Scientist: The target is endoribonuclease YbeY from Spiroplasma: MKDLLEFNYQTDEDLIGYELLFNNLLKSTKEILKIDQILSLSVNYIDPLNSKELNNNYRGKDYVGDVISFPIDDDFGIYEQLGFKEIGDIFITFDEAQRKAQKYNHSIKEEMAWLFTHGLLHILGYDHETSEEDEKEMFELTNKILEKQNLEYIMPY

The starting nanobody, numbered sequentially: QVKLQESGGGLVQPGGSLRLSCASSVPLFFIHLMGWYRQAPGKQRELVAGIISPRRPFYADSVKGRFTISRDDAKNTVFLQMNSLTTEDTAVYYCNAVAPDGYKLKPYWGQGTQVTVSS

Predicted structure:
Amino acid sequence: MKDLLEFNYQTDEDLIGYELLFNNLLKSTKEILKIDQILSLSVNYIDPLNSKELNNNYRGKDYVGDVISFPIDDDFGIYEQLGFKEIGDIFITFDEAQRKAQKYNHSIKEEMAWLFTHGLLHILGYDHETSEEDEKEMFELTNKILEKQNLEYIMPY
Amino acid sequence: QVKLQESGGGLVQPGGSLRLSCASSVPLFFIHLMGWYRQAPGKQRELVAGIISPRRPFYADSVKGRFTISRDDAKNTVFLQMNSLTTEDTAVYYCNAVAPDGYKLKPYWGQGTQVTVSS
């Protein structure tokens, strides 16, 4: 049974071409982390105003985020009874990804792959904000996953 | 905070239909899941139907083929069309949402609407 990666398009850009890439990144992530469960999650493309609204209303931040992710705890075990595990939502602001790719001289494909993988690792429980060691582990893991898809992301610092 | 307001409950004869509505205080595209649970007197609250954003409905076996869940993003509202009702469908129906709260998704509940199926 396949993982359920749902794509929700709240903007007019034609972004359907990233669906295969993100599914492949999900498979690579599961392989590296040795995850056997059928996973269900969403990627939601939003505009900058909705991104800022999400950050402001739910996370206490007042800026446009390039990727925002919300993990889910299945308090009821309902989704596992349906044969999959809901793990959360990833919200991507394509306009902000374009701005970063241009600013740092990355391809948009590399930027999108990084954002999705980073958001995925967050909803799987990796968090770079708790220690320098956790931050390093998460970035190394993200790069390892991108390498399986023949992609490379170089931190601009 | 997500606030949910149910409407559309009432008294109906067996074989009849009702349409429940649940209005959200926030846009539905922020909400991971909207759904309906029900609780009959003396029984535990049970899943009826849900819709994982934006178009993935799921149903309890007892209501498949009779109930249809749908959403209207422009109205911030989810609907439950209930057809071919039986007395076994008598319950309080609660709207549920799983939505952002801080850094993760959490459940929110409405106050409920009574559905009574009686001759």

Colleague: All structures and binding effects here are computed, not measured.

Scientist: Estimate whether V26G+G102Y improves, impairs or maintains binding. Val26 in CDR1 grazes target Tyr58, and Gly102 in CDR3 hydrogen-bonds to it, backbone to backbone.

Colleague: Likely impairs, so the starting design remains the incumbent. Gly26 loses contact, and Tyr102 trades the bond for glancing touches. That stretch of loop may need glycine's flexibility.

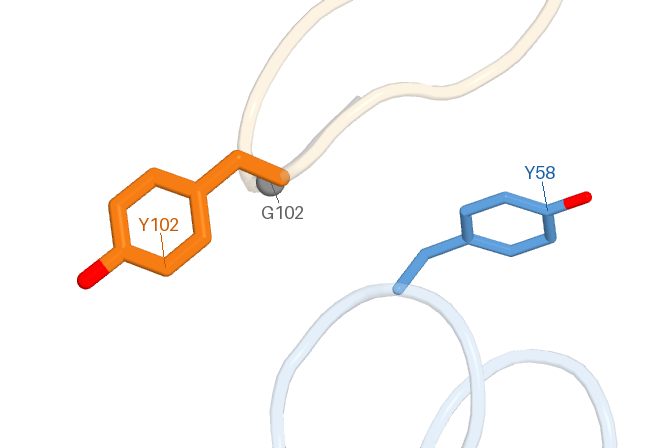
G102Y beside target Tyr58, with the old side chain gray, the new one orange and target residues blue. Throughout, dashed lines are the polar contacts of just the one model drawn; only those that persist from model to model count as bonds in the text.

Scientist: Is V26A+P100L predicted to make a weaker binder? Besides Val26, it replaces CDR3's Pro100, which rests against target Tyr58 and Phe70.

Colleague: Yes, predicted weaker. Leu100 reaches both rings, but Ala26 loses contact and Gly102's backbone bond disappears. Proline's rigidity may help shape the loop.

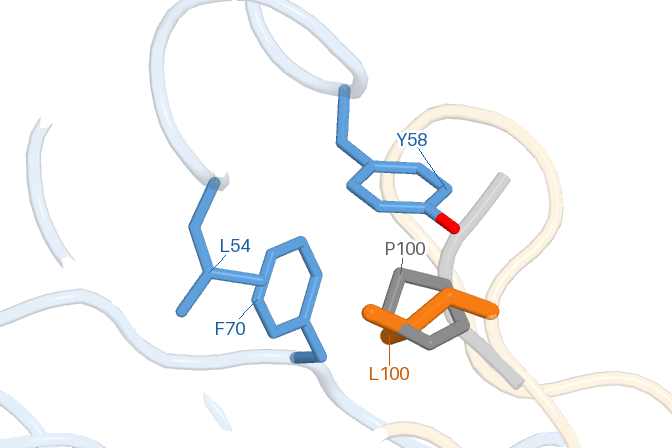
P100L with target Leu54, Tyr58 and Phe70.

Scientist: Would Y103V+K104F improve predicted affinity? In CDR3, Tyr103 lies against target Arg59 and bonds to its backbone, while Lys104 touches target Pro71 and salt-bridges Asp73.

Colleague: No, predicted affinity is steady, and the incumbent stays. Both bonds go, as does Gly102's, but Val103 and Phe104 still touch the same partners. Packing may compensate.

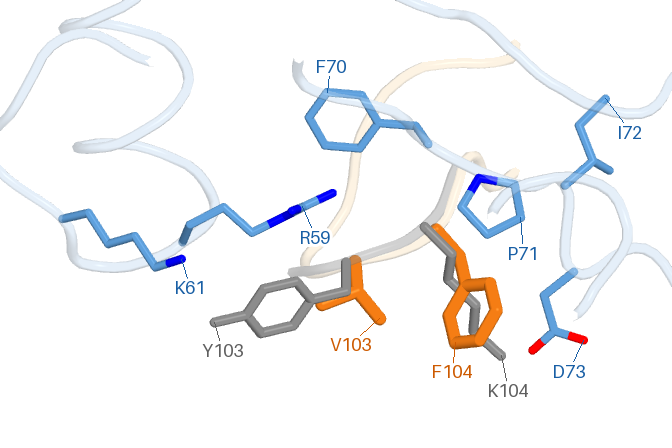
Y103V+K104F near target Arg59, Pro71 and Asp73.

Scientist: If F29L+P54Q were made, would modelled binding suffer? CDR1's Phe29 contacts target Gln10, Ile46 and Asn50, and CDR2's Pro54 meets target Glu6 and Asn8.

Colleague: No, it is predicted to improve, making this the incumbent. Leu29 touches only lightly, while Gln54 keeps Asn8 and hydrogen-bonds to target Gln10. An amide plausibly suits this polar patch, though either swap could be responsible.

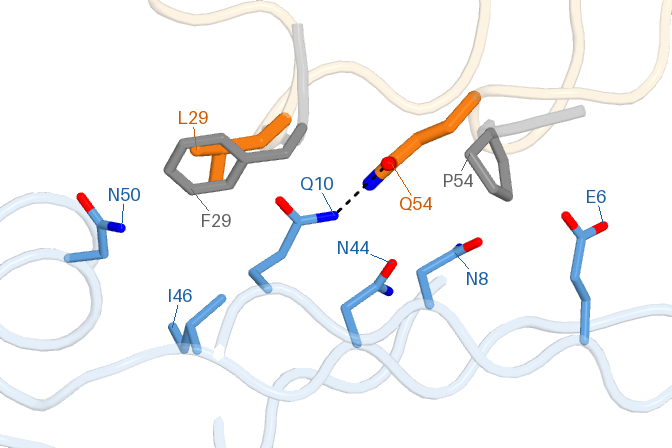
F29L+P54Q near target Asn8, Gln10, Ile46 and Asn50.

Scientist: What does V98W+D101L do to binding? In the incumbent's CDR3, Val98 just brushes target Tyr79, and Asp101 target Tyr58.

Colleague: It weakens predicted binding. Leu101 stays peripheral, while Trp98 meets target Ile72 and Asp73 and bonds to Tyr79. However, binder His32, Gln54 and Arg55 each lose a polar link, so the bulky ring may shift the fit.

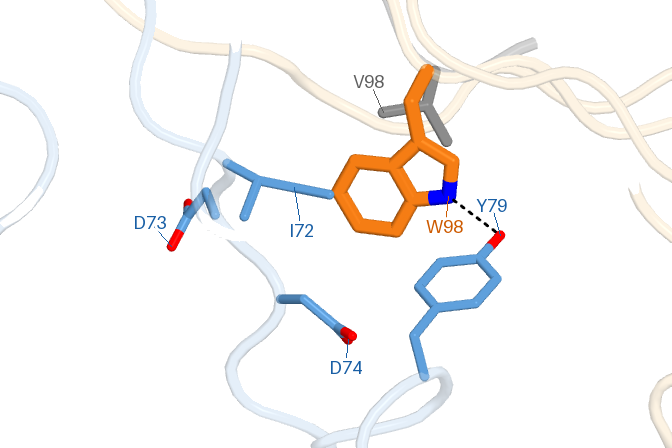
V98W with target Ile72, Asp73 and Tyr79.

Scientist: Is F30R+R56V predicted to bind less or more avidly than the incumbent? CDR1's Phe30 lies on the target helix at Asn50, Glu53 and Leu54. CDR2's Arg56 touches target Leu4 and salt-bridges Glu6 and Glu86.

Colleague: Far less avidly, by prediction. Arg30 pairs with target Glu53 but gives up the packing, and Val56 loses contact. One new salt bridge probably cannot replace a ring and two old ones.

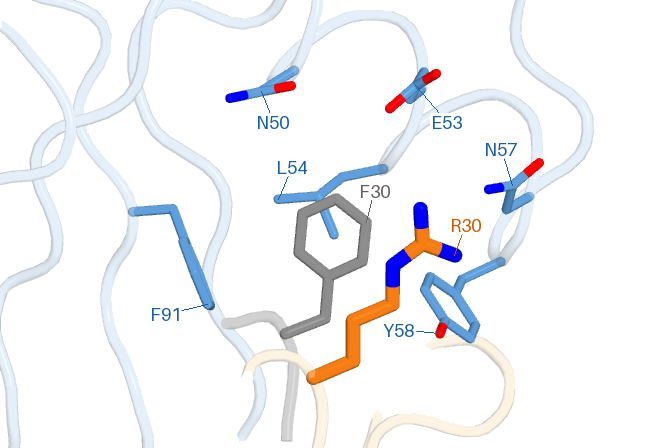
F30R beside target Asn50, Glu53 and Leu54.

Scientist: Estimate the effect of L29I+F30Y+D101G. Leu29 skims target Gln10 and nearby residues, Phe30 covers that helix, and Asp101 grazes target Tyr58.

Colleague: It likely maintains binding and isn't kept. Ile29 settles against Gln10, Tyr30 adds hydrogen bonds to target Asn50 and Glu53, and Gly101 stays marginal. The contacts don't explain the lack of gain.

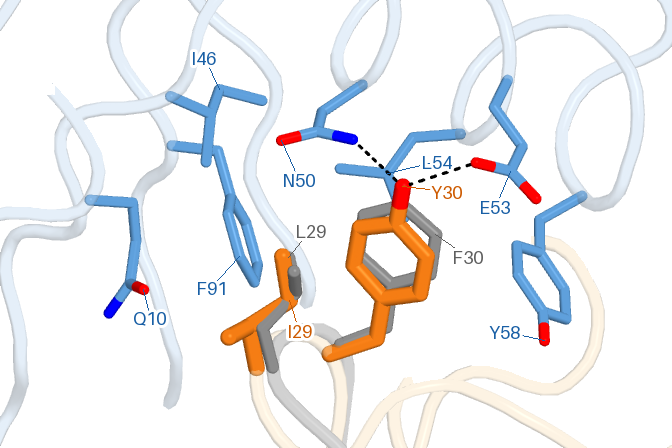
L29I+F30Y near target Gln10, Asn50, Glu53 and Leu54.

Scientist: Is F30S+G102V expected to make a weaker binder? Phe30 provides the helix packing, and Gly102 the backbone bond to target Tyr58.

Colleague: Yes, predicted much weaker, with no reliable bound arrangement to inspect. Losing the ring and stiffening CDR3 could both contribute.

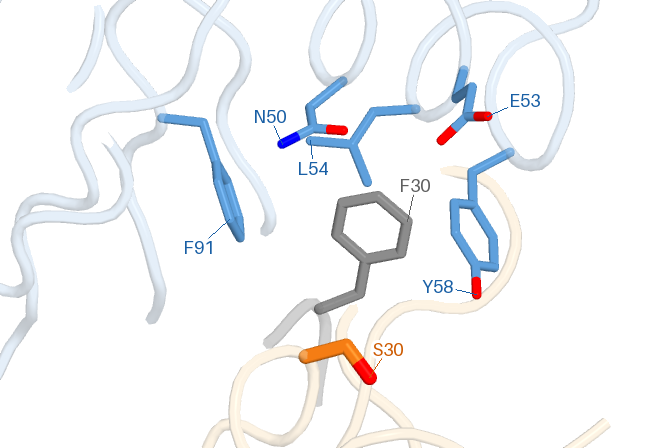
F30S with target Asn50, Glu53 and Leu54.

Scientist: Would L29I+L33A+K104R improve computed affinity? Leu29 skims target Gln10, CDR1's Leu33 rests on target Tyr79, and Lys104 now only brushes target Phe70, Pro71 and Asp73.

Colleague: Yes, predicted affinity improves, and all three carry forward. Ile29 meets Gln10, Ala33 loses contact, and Arg104 lies against Pro71 and salt-bridges Asp73. Firmer contacts at both loops may help, but no swap is isolated.

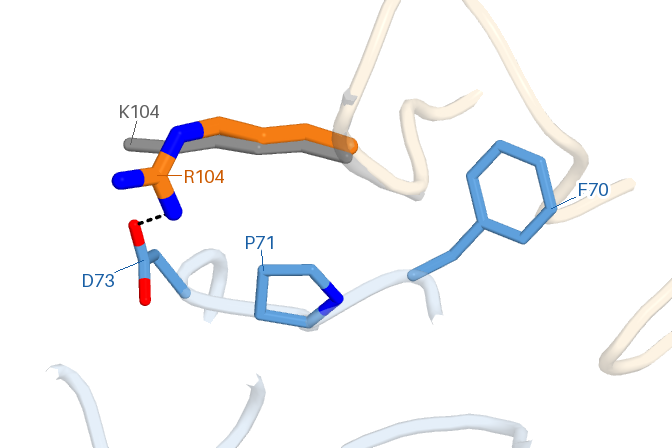
K104R with target Phe70, Pro71 and Asp73.

Scientist: With S53V+R104K, would modelled binding suffer? CDR2's Ser53 hydrogen-bonds to target Asn8, and Arg104 holds target Pro71 and Asp73.

Colleague: Yes, the prediction is that it suffers badly. Lys104 preserves those contacts, whereas Val53 cannot make the side-chain bond. That points toward the lost hydroxyl, without proving it.

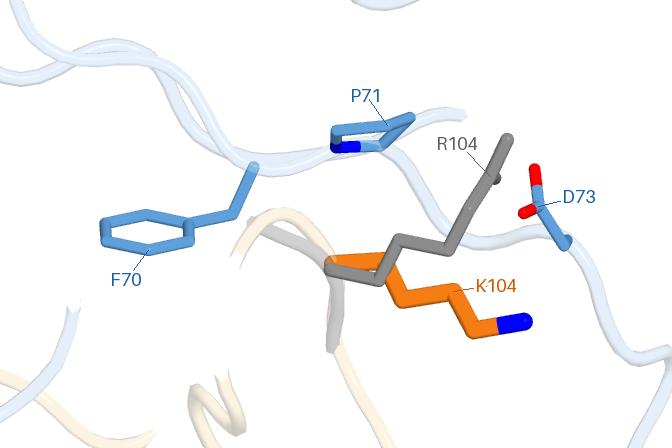
R104K with target Phe70, Pro71 and Asp73.

Scientist: What does H32R+Q54R+Y103W do? CDR1's His32 hydrogen-bonds to target Glu86 and Asp89, Gln54 touches target Asn8, and Tyr103 holds target Arg59.

Colleague: It sharply weakens predicted binding. Both arginines form salt bridges and Trp103 still meets Arg59, but its backbone bond goes, along with bonds from binder Ser53, Arg55 and Gly102. Even against acidic partners, long side chains may crowd their neighbors.

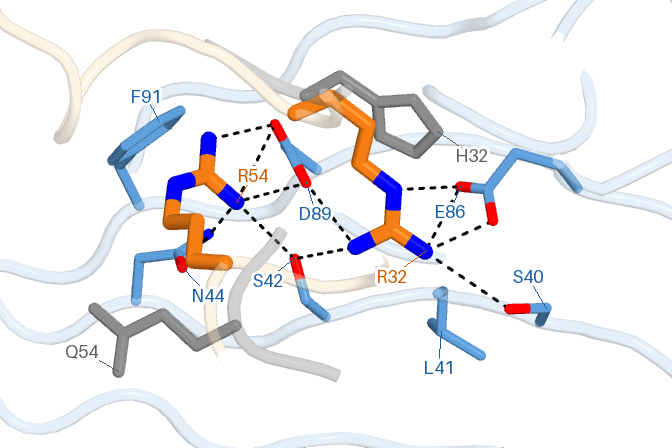
H32R+Q54R near target Ser42, Asn44, Glu86 and Asp89.

Scientist: Is F30Y+V98M predicted to bind less or more avidly? Phe30 sits on the helix, and Val98 now touches target Phe76.

Colleague: More avidly, by prediction, so it becomes the incumbent. Tyr30 keeps the packing and bonds to target Asn50 and Glu53, Met98 reaches target Asp75, and binder His32 and Ala33 meet target Tyr79. The hydroxyl suits a polar helix face, but an earlier candidate with F30Y only tied, so context probably matters.

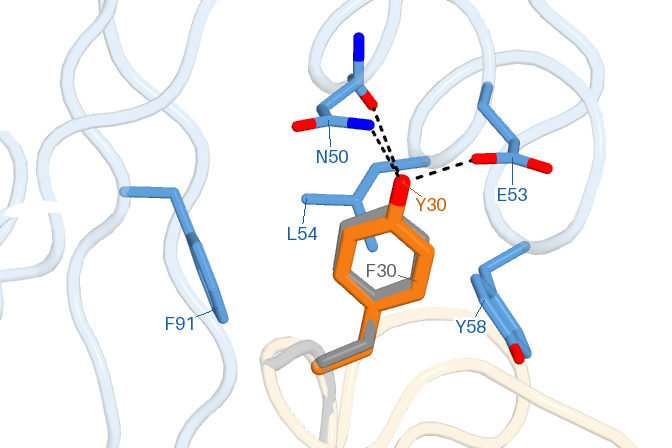
F30Y against target Asn50, Glu53 and Leu54.

Scientist: Estimate the effect of R55F+R56E. CDR2's Arg55 salt-bridges target Glu6 and bonds to Phe7's backbone. Arg56 links to target Glu6, Glu86 and Ser40.

Colleague: It likely impairs binding severely. Phe55 merely rests on Glu6, and Glu56 loses contact, presumably repelled by the target's glutamates.

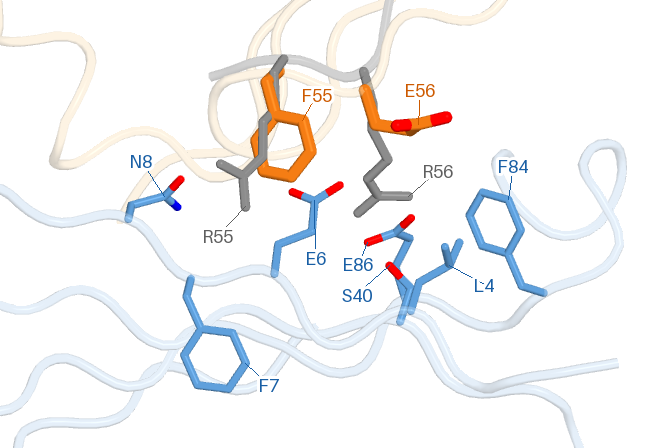
R55F+R56E near target Glu6, Phe7, Ser40 and Glu86.

Scientist: Is H32M+P107A expected to make a weaker binder? His32 touches target Ile72 and Tyr79 and bonds to Glu86 and Asp89. CDR3's Pro107 rests on target Phe76.

Colleague: Yes, predicted far weaker. Met32 retains most of the packing but neither bond, and Ala107 loses contact. The two carboxylates probably need a compact hydrogen-bond donor.

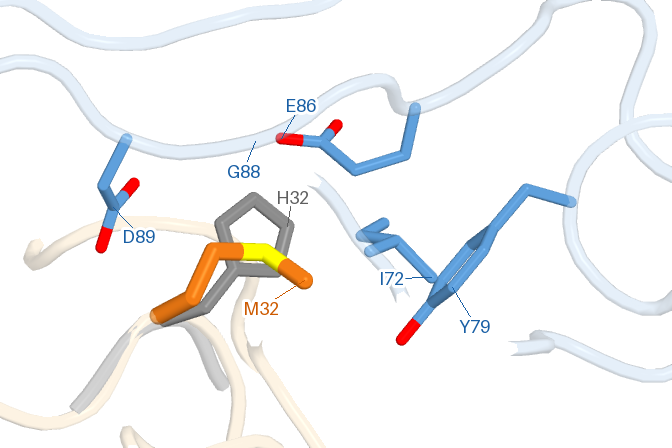
H32M among target Ile72, Tyr79, Glu86 and Asp89.

Scientist: Would Y30H+I52L+R56Q improve predicted affinity? Tyr30 bonds to the helix, CDR2's Ile52 touches target Tyr79 and Glu86, and Arg56 bridges the target's glutamates.

Colleague: No, predicted affinity drops steeply. His30 shifts its bonding to target Tyr58, Leu52 keeps its partners, and Gln56 loses contact. Losing Arg56's charge is again a plausible cause.

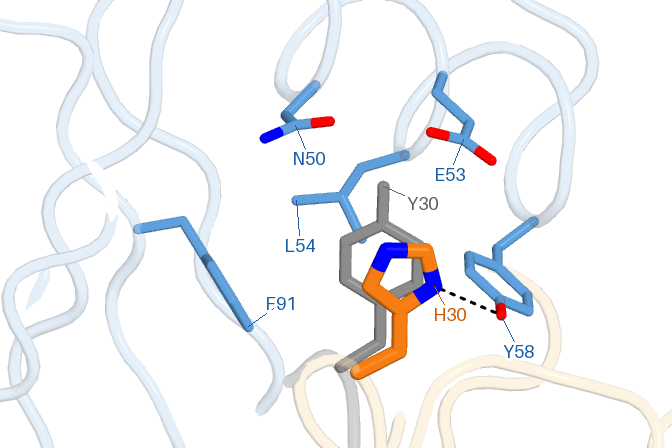
Y30H with target Asn50, Glu53, Leu54 and Tyr58.

Scientist: With R55T+Y103G, would modelled binding suffer? Arg55 holds target Glu6 and Phe7, and Tyr103 target Arg59.

Colleague: No, it is expected to hold steady, and the incumbent stays. Thr55 only brushes target Glu6 and Asn8, while Gly103 makes a backbone bond with target Tyr58. Both old side chains seem dispensable, suggesting Arg56 is the more important arginine.

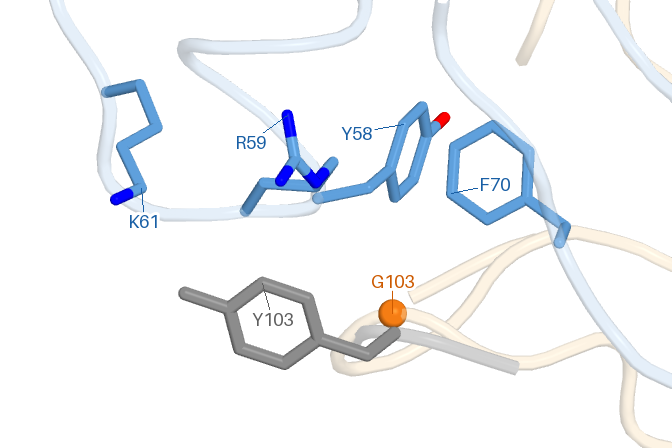
Y103G near target Tyr58 and Arg59.

Scientist: Which design comes out best?

Colleague: The one carrying F29I+F30Y+L33A+P54Q+V98M+K104R, predicted to bind far better than the start, with a confidently modelled interface: QVKLQESGGGLVQPGGSLRLSCASSVPLIYIHAMGWYRQAPGKQRELVAGIISQRRPFYADSVKGRFTISRDDAKNTVFLQMNSLTTEDTAVYYCNAMAPDGYRLKPYWGQGTQVTVSS

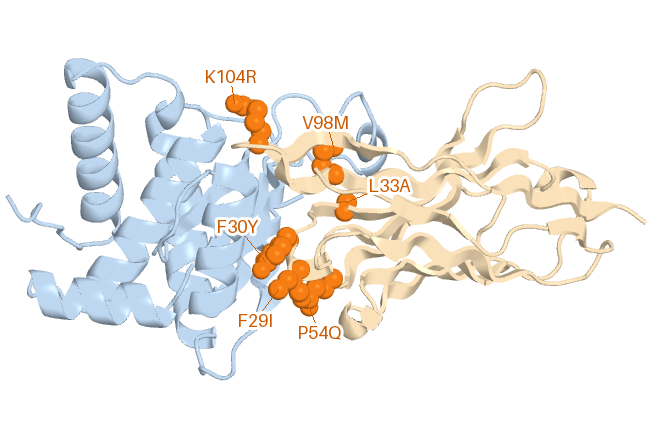
The final complex, target pale blue and binder pale orange, with changed side chains as orange spheres.

Scientist: What does this target want from a binder?

Colleague: The predictions favor Arg56 against target Glu6 and Glu86, His32 bonding to target Glu86 and Asp89, and a small hydroxyl at binder position 53 facing target Asn8. Position 30 wants phenylalanine or tyrosine on the target helix. The improved designs also pair a smaller aliphatic residue at 29 with glutamine at 54.

In CDR3, they favor keeping Pro100 and Gly102 beside target Tyr58, with Arg104 at target Asp73. Leu105, never varied, adds packing and a backbone bond to target Pro71. Binder positions 55 and 103 look tolerant.

Since the swaps came in groups, each attribution is an inference. Still, the predictions argue against removing the positive charge at 56, putting purely hydrophobic residues at 32 or 53, and adding bulk at 32, 98 or 102 that gains contacts at the expense of existing hydrogen bonds.